A glutamine on one of the target's helices sat at the heart of this site, with two loops of the binder gathered around it. The target was a response regulator receiver domain-containing protein from Marinilabilia, and the binder was a nanobody. Every structure and outcome here came from a prediction model, and none was checked by experiment.

The target sequence: MTEKRTSILICEDDRLMAEIAEQVLSDDTCELTVVENGALAIDELRKRAYDLVITDAVMPERSGLEVTTFIRRHQRLNTPVLMLSGISDLKYVREAKERGVNDFLSKPFSAERLRRKVSQLLKKNLFVSSGLVV

The starting nanobody: QVQLVESGGGLVQAGGSLRLSCAASGYTSSIATMGWFRQAPGKEREGVAAMVTIIDSPLYADSVKGRFTISRDKGKNTVYLQMDSLKPEDTATYYCAALARVDSRYFKRHWGQGTQVTVSS

This is the structural model for those sequences.
């Protein structure tokens, strides 16, 4: 079977943070799509399927929770969702779990922590030269 | 478009140290990560350590954490791998690798020629 690239949608309105996430997660077995708000994220989700969605909790237009709700209720998909949250966003953790968010990563985060969370959700080690299909 | 030149391999006794270096040239502004992979005979090539260039943040394979240290030159074009407490299982060809953006969605990995590290017991 030909190895398929892993597709990741990154929803982040802070341009520097988006670049950091993109560089940390870069891999020649991955296709990364970056959008700057929740409305654009929903537009992308209509166009194609993703293996993982990484979303900021708070964004202009549509929140990370609204993006998650679209995936779960509109599309009826179990796509893994990793939510990035600020230190003081504890109230969103409870609601996010109810809406179907799979894991969280508090800001600020290290490259190692982001890669570990993504690898766990994808069941794939991004650090090896080519992804392994399990 | 990106060229990588590594050096520093050799033969060392178990418990010893080596330092590898890798210099990048060409279109280096596109590089997102630089680092090291290794391949022992009969095994798949595996990642060892990498530096995420925008934040100077290191990444390590679990098998080398605490023993190997990756660092980057202030000029951003050279990375080093300090290998301490070497074990016979660290014996491999070590390849410098750079992951460079080719368009809005994709990255391509570029490889050096490799340098042999041999750790004798």
């Amino acid at each position: 079977m030909t190895e398929k690239r892993t597709s990741i949608l990154i929803c982040e309105d802070d341009r520097l943070m988006a670049e950091i996430a993109e560089q940390v997660l870069s891999d020649d077995t991955c296709e990364l799509t970056v959008v700057e708000n929740g409305a654009l994220a929903i537009d992308e989700l209509r166009k194609r399927a993703y293996d993982l969605v990484i979303t900021d909790a708070v964004m202009p237009e549509r929140s990370g929770l609204e993006v998650t709700t679209f995936i779960r209720r509109h599309q009826r998909l179990n796509t893994p969702v990793l939510m990035l949250s600020g230190i003081s966003d504890l109230k969103y953790v409870r609601e996010a779990k109810e809406r179907g968010v799979n894991d969280f990563l508090s800001k600020p985060f290290s490259a190692e922590r982001l890669r570990r969370k993504v690898s766990q959700l994808l069941k794939k080690n991004l650090f090896v030269s080519s992804g392994l299909v399990v | 478009q990106v060229q990588l030149v590594e050096s520093g391999g050799g033969l060392v006794q178990a418990g010893g140290s080596l330092r590898l270096s890798c210099a990048a040239s060409g279109y280096t502004s596109s590089i997102a990560t630089m680092g090291w992979f290794r391949q022992a005979p009969g095994k798949e090539r595996e990642g060892v350590a990498a530096m995420v260039t925008i934040i100077d943040s290191p990444l390590y394979a679990d098998s080398v954490k605490g023993r190997f240290t990756i660092s980057r030159d202030k000029g951003k074009n050279t990375v080093y791998l300090q290998m301490d407490s070497l074990k016979p299982e660290d014996t491999a060809t070590y390849y410098c690798a750079a992951l460079a953006r080719v368009d809005s969605r994709y990255f391509k990995r570029h490889w050096g020629q490799g340098t042999q590290v041999t750790v004798s017991s």

Numbering runs sequentially along each chain and follows no antibody scheme. That glutamine was the target's Q23, contacted at the outset by CDR1 and CDR2. CDR3 lay along the target's S26, D27 and D28 loop and the strand beyond, while the nanobody's framework reached E112 and F127. Mutations were tried one at a time, each on the best design so far.

Engineered into the starting design, the T33→K mutation in CDR1 tightened predicted binding. Threonine had only grazed the target's Q23 and S26. Lysine packed against V24 and hydrogen-bonded to the backbone of V24 and S26. Its length probably let the amino group reach carbonyl oxygens where the helix ended. K33 was carried forward.

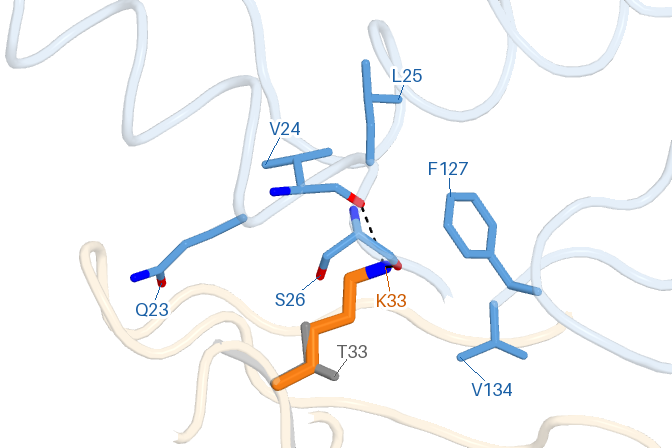
T33→K beside the target's Q23, V24 and S26, with the old side chain in gray, the new one in orange and target residues in blue. The close-ups each come from a single predicted structure, whose polar contacts are dashed; a bond that most other predictions lack is treated as absent in the text.

The next variant, T53→V in CDR2, was probably a neutral change by the model's estimate. Both side chains merely brushed the target's Q23, so trading a hydroxyl for a methyl apparently mattered little. Threonine stayed.

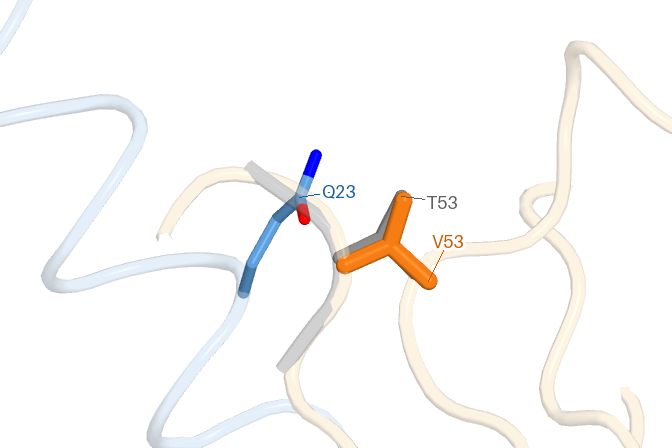
T53→V beside the target's Q23.

Predicted binding after K33→A was worse than that of the best design so far. Alanine lost the hydrogen bonds to the target's backbone and the packing on V24, leaving a faint touch on S26. This supported the idea that lysine's reach mattered, and lysine remained.

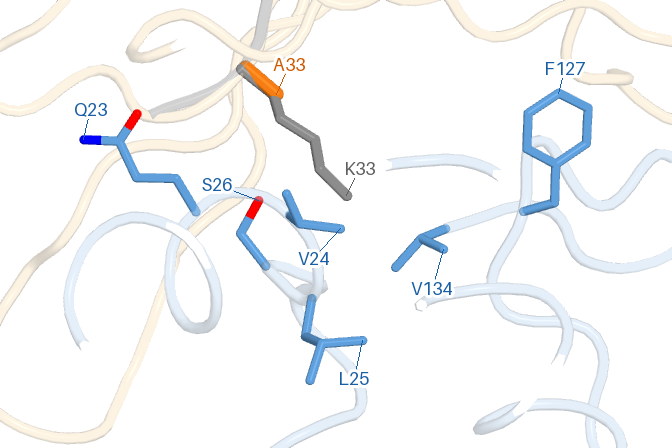
K33→A with the target's Q23, V24 and S26.

For F107→R in CDR3, the model expected binding to fall sharply. Phenylalanine had packed against the target's E22, S26 and L32. With arginine the model could not place the binder confidently, so there were no new contacts to interpret. A flexible, charged chain was presumably a poor substitute for the ring, even with acidic residues nearby. It was discarded.

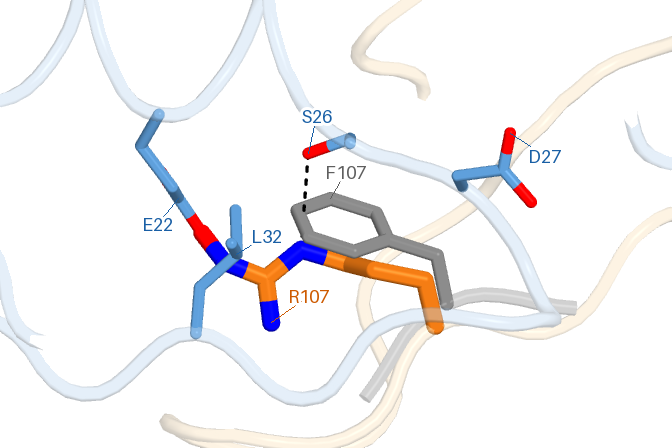
F107→R with the target's E22, S26, D27 and L32.

Introduced into CDR2, the V52→I mutation preserved predicted binding. Isoleucine packed on the target's Q23 and V24 just as valine had. Elsewhere, the binder's L59 lost contact with A111 and E112, and its K33 came near the like-charged R115. The extra carbon seemed tolerated but brought no benefit, so valine stayed.

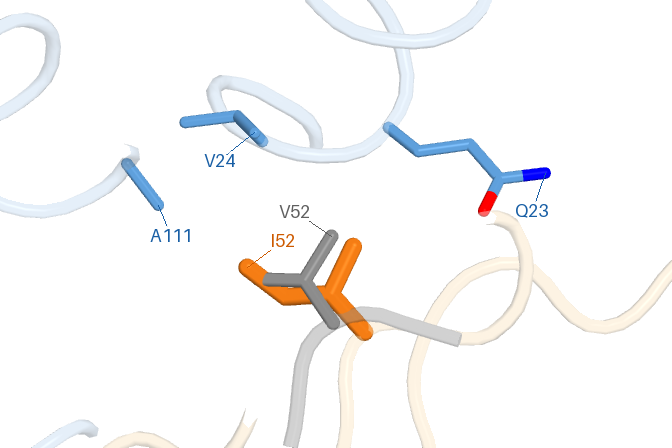
V52→I with the target's Q23, V24 and A111.

The model marked Y106→F in CDR3 as probably a better binder. Tyrosine had packed on the target's R5 and E31 and hydrogen-bonded to E31. Phenylalanine kept the packing without that bond, and the binder's A50 picked up contact with F127. Perhaps the hydroxyl's bond had not repaid the cost of shedding water, though the contacts could not settle that. F106 joined K33 in the best design so far.

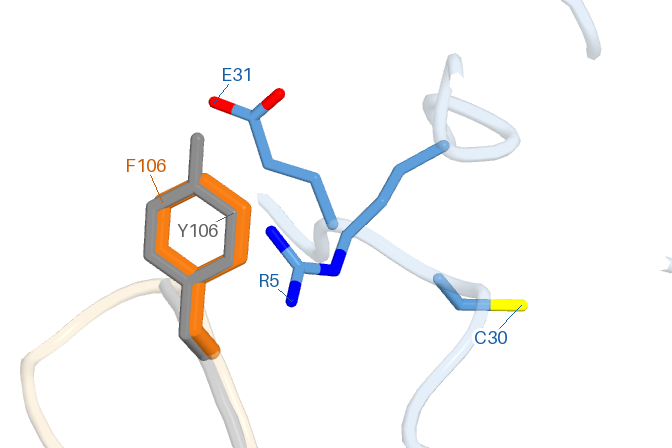
Y106→F with the target's R5, C30 and E31.

Computed binding after T53→V, now tried with F106 present, was on par with that of the best design so far. This time threonine had a backbone hydrogen bond with the target's Q23, which gave way to a glancing contact with valine. That bond seemed dispensable, but with nothing gained, threonine was retained.

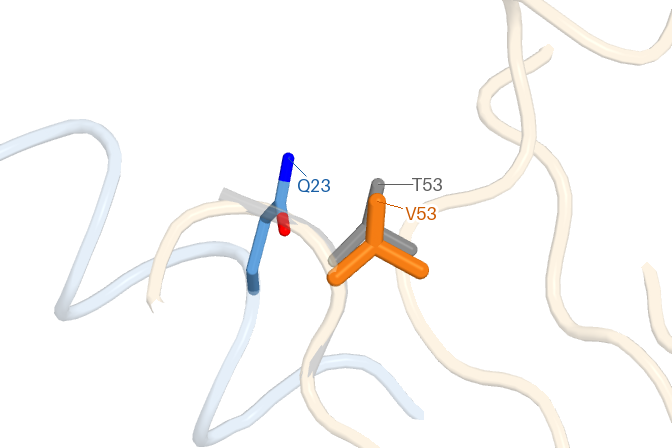
T53→V in the F106 background, next to the target's Q23.

For I54→F in CDR2, the model expected binding to fall. Both residues packed along the target's helix at L16, E19, I20 and Q23, and both kept a backbone hydrogen bond with Q23. Farther off, the binder's A50 lost F127. The ring may have fitted the helix less comfortably, but the local contacts did not explain the decline. Isoleucine stayed.

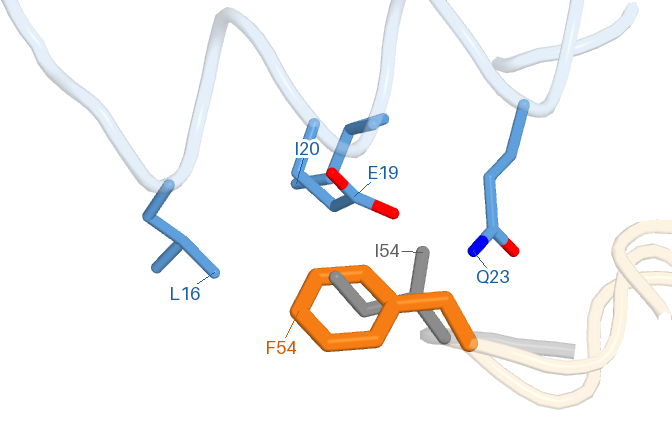
I54→F against the target's L16, E19, I20 and Q23.

Built into the best design so far, the F107→I mutation greatly loosened predicted binding. Phenylalanine had spanned the target's S26 and L32, whereas isoleucine reached only S26. The binder's L99 also lost D28, although T53 gained a hydrogen bond to Q23. Hydrophobicity alone was apparently insufficient without the ring's size and shape, and F107 remained.

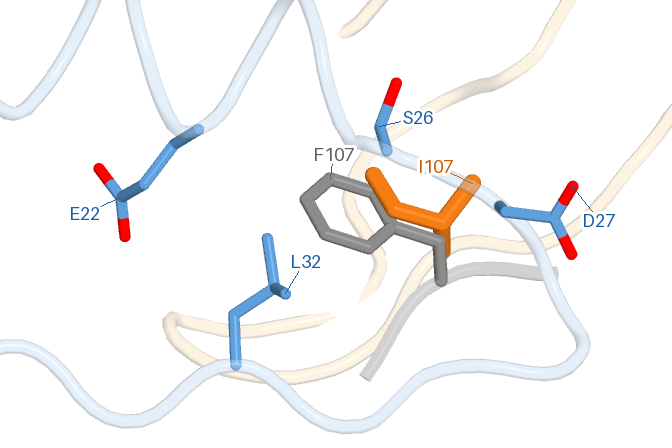
F107→I with the target's E22, S26, D27 and L32.

The variant S104→R in CDR3 came out as probably neutral in the prediction. Serine and arginine alike scarcely met the target's E22 and L32, and the new charge formed no salt bridge. The position appeared peripheral, and serine was kept.

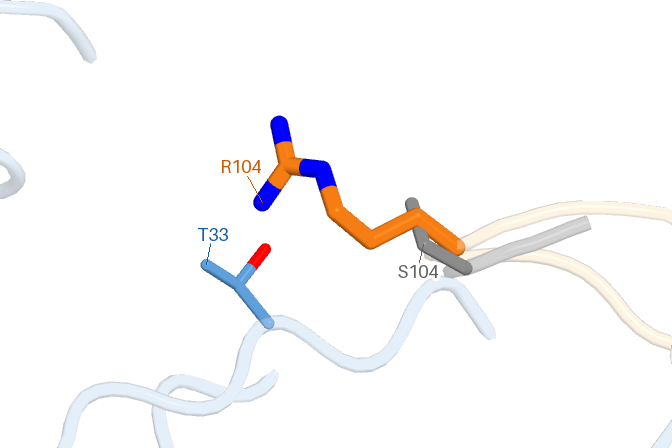
S104→R near the target's T33.

Modelled binding after K33→S was worse than that of the best design so far. Serine made no lasting target contact, giving up lysine's bonds to the backbone of V24 and S26. The binder gained contacts with S130 and A111 but lost others with F127 and D28. Like threonine and alanine, serine was probably too short, so lysine stayed.

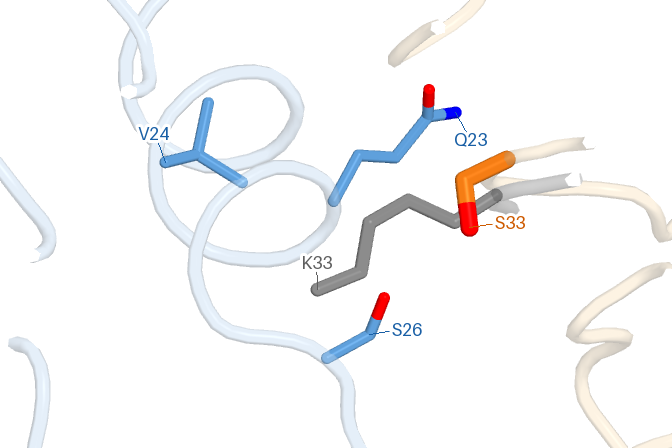
K33→S with the target's Q23, V24 and S26.

For I31→F in CDR1, the model expected binding to hold. Isoleucine had only skimmed the target's Q23, and phenylalanine found no consistent partner. The binder's F37 exchanged contact with S129 for F127. Extra bulk seemed to have little to work with here, and the mutation was set aside.

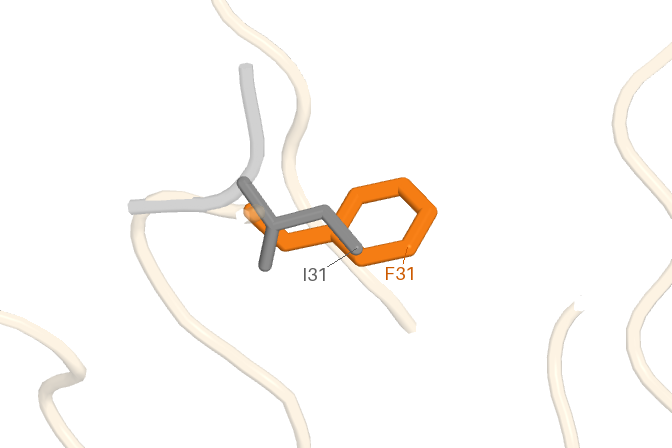
I31→F, with no target residue close enough to be drawn.

Placed in CDR3, the L99→I mutation tightened predicted binding. Leucine had packed on the target's S26, D27 and D28, while isoleucine kept only S26 and D27. However, two hydrogen bonds appeared elsewhere, between the backbones of the binder's G47 and the target's F127, and from the binder's S57 to the backbone of A111. Branching closer to the main chain may have seated the nanobody slightly differently. I99 was carried forward.

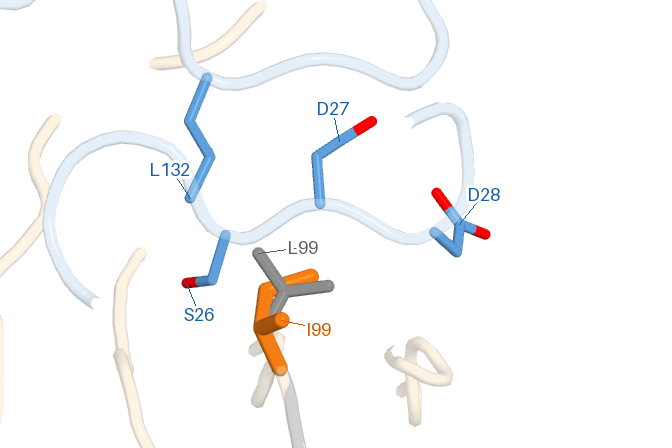
L99→I with the target's S26, D27 and D28.

The model rated V52→S as probably a far worse binder. Serine retained contact with the target's Q23 but lost V24, and the pose shifted. The binder's I54 came off L16 and I20, and G47 lost its bond with F127. Since isoleucine had been tolerated, a branched hydrophobic side chain here probably held CDR2 against the helix. Valine remained.

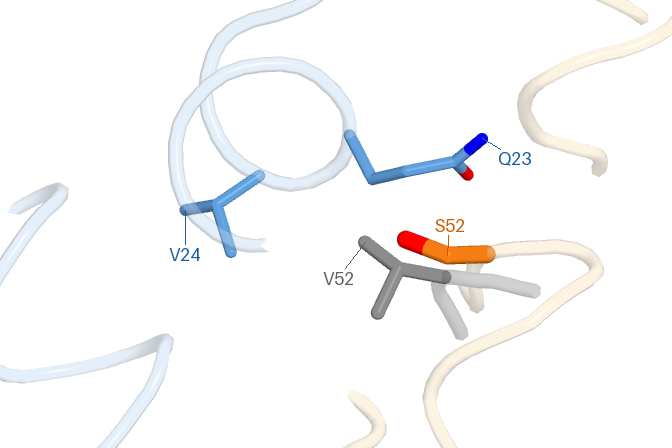
V52→S with the target's Q23 and V24.

Predicted binding after F107→I, repeated with I99 present, was far worse than that of the best design so far. Isoleucine packed on the target's S26, D27 and D28 but again missed L32. The binder's R105 also lost its backbone hydrogen bond with L32 and its packing on E31. The ring seemed to help hold CDR3 against that strand, and it stayed.

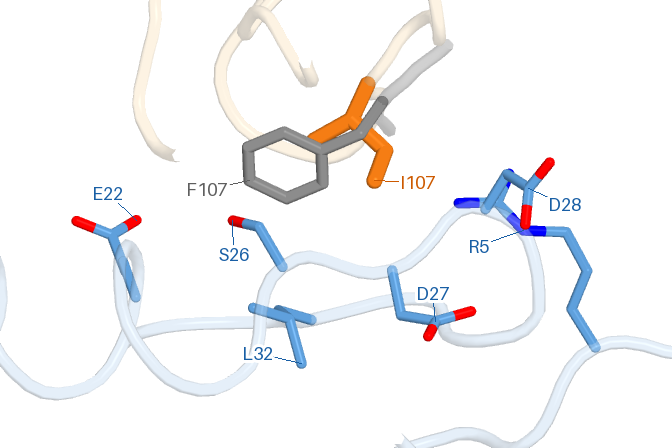
F107→I in the I99 background, with the target's S26, D27, D28 and L32.

The best design overall carried T33→K, Y106→F and L99→I. It was predicted to bind far better than the start, with a confidently modelled interface.

Its sequence: QVQLVESGGGLVQAGGSLRLSCAASGYTSSIAKMGWFRQAPGKEREGVAAMVTIIDSPLYADSVKGRFTISRDKGKNTVYLQMDSLKPEDTATYYCAAIARVDSRFFKRHWGQGTQVTVSS

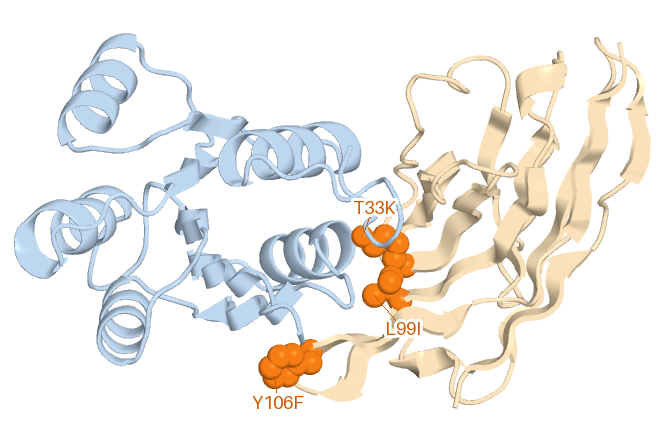
The whole final complex, with the target in pale blue, the binder in pale orange and the side chains that differ from the start as orange spheres.

So what did this target want? The predictions favored a long hydrogen-bond donor, lysine, at binder position 33 to reach the backbone of the target's V24 and S26. They favored valine or isoleucine at 52 and isoleucine at 54 against the Q23 helix. In CDR3 they favored phenylalanine at 107 to span S26 and L32, phenylalanine over tyrosine at 106, and isoleucine over leucine at 99. The binder's R101, R105 and R109 paired with the target's acidic E22, E31, D27 and D28, though those arginines were never varied.

The substitutions tried at binder positions 31, 53 and 104 made little predicted difference. What the predictions disfavored was a short side chain at 33, a ring at 54 and, most strongly, a small polar residue at 52 or the loss of the ring at 107.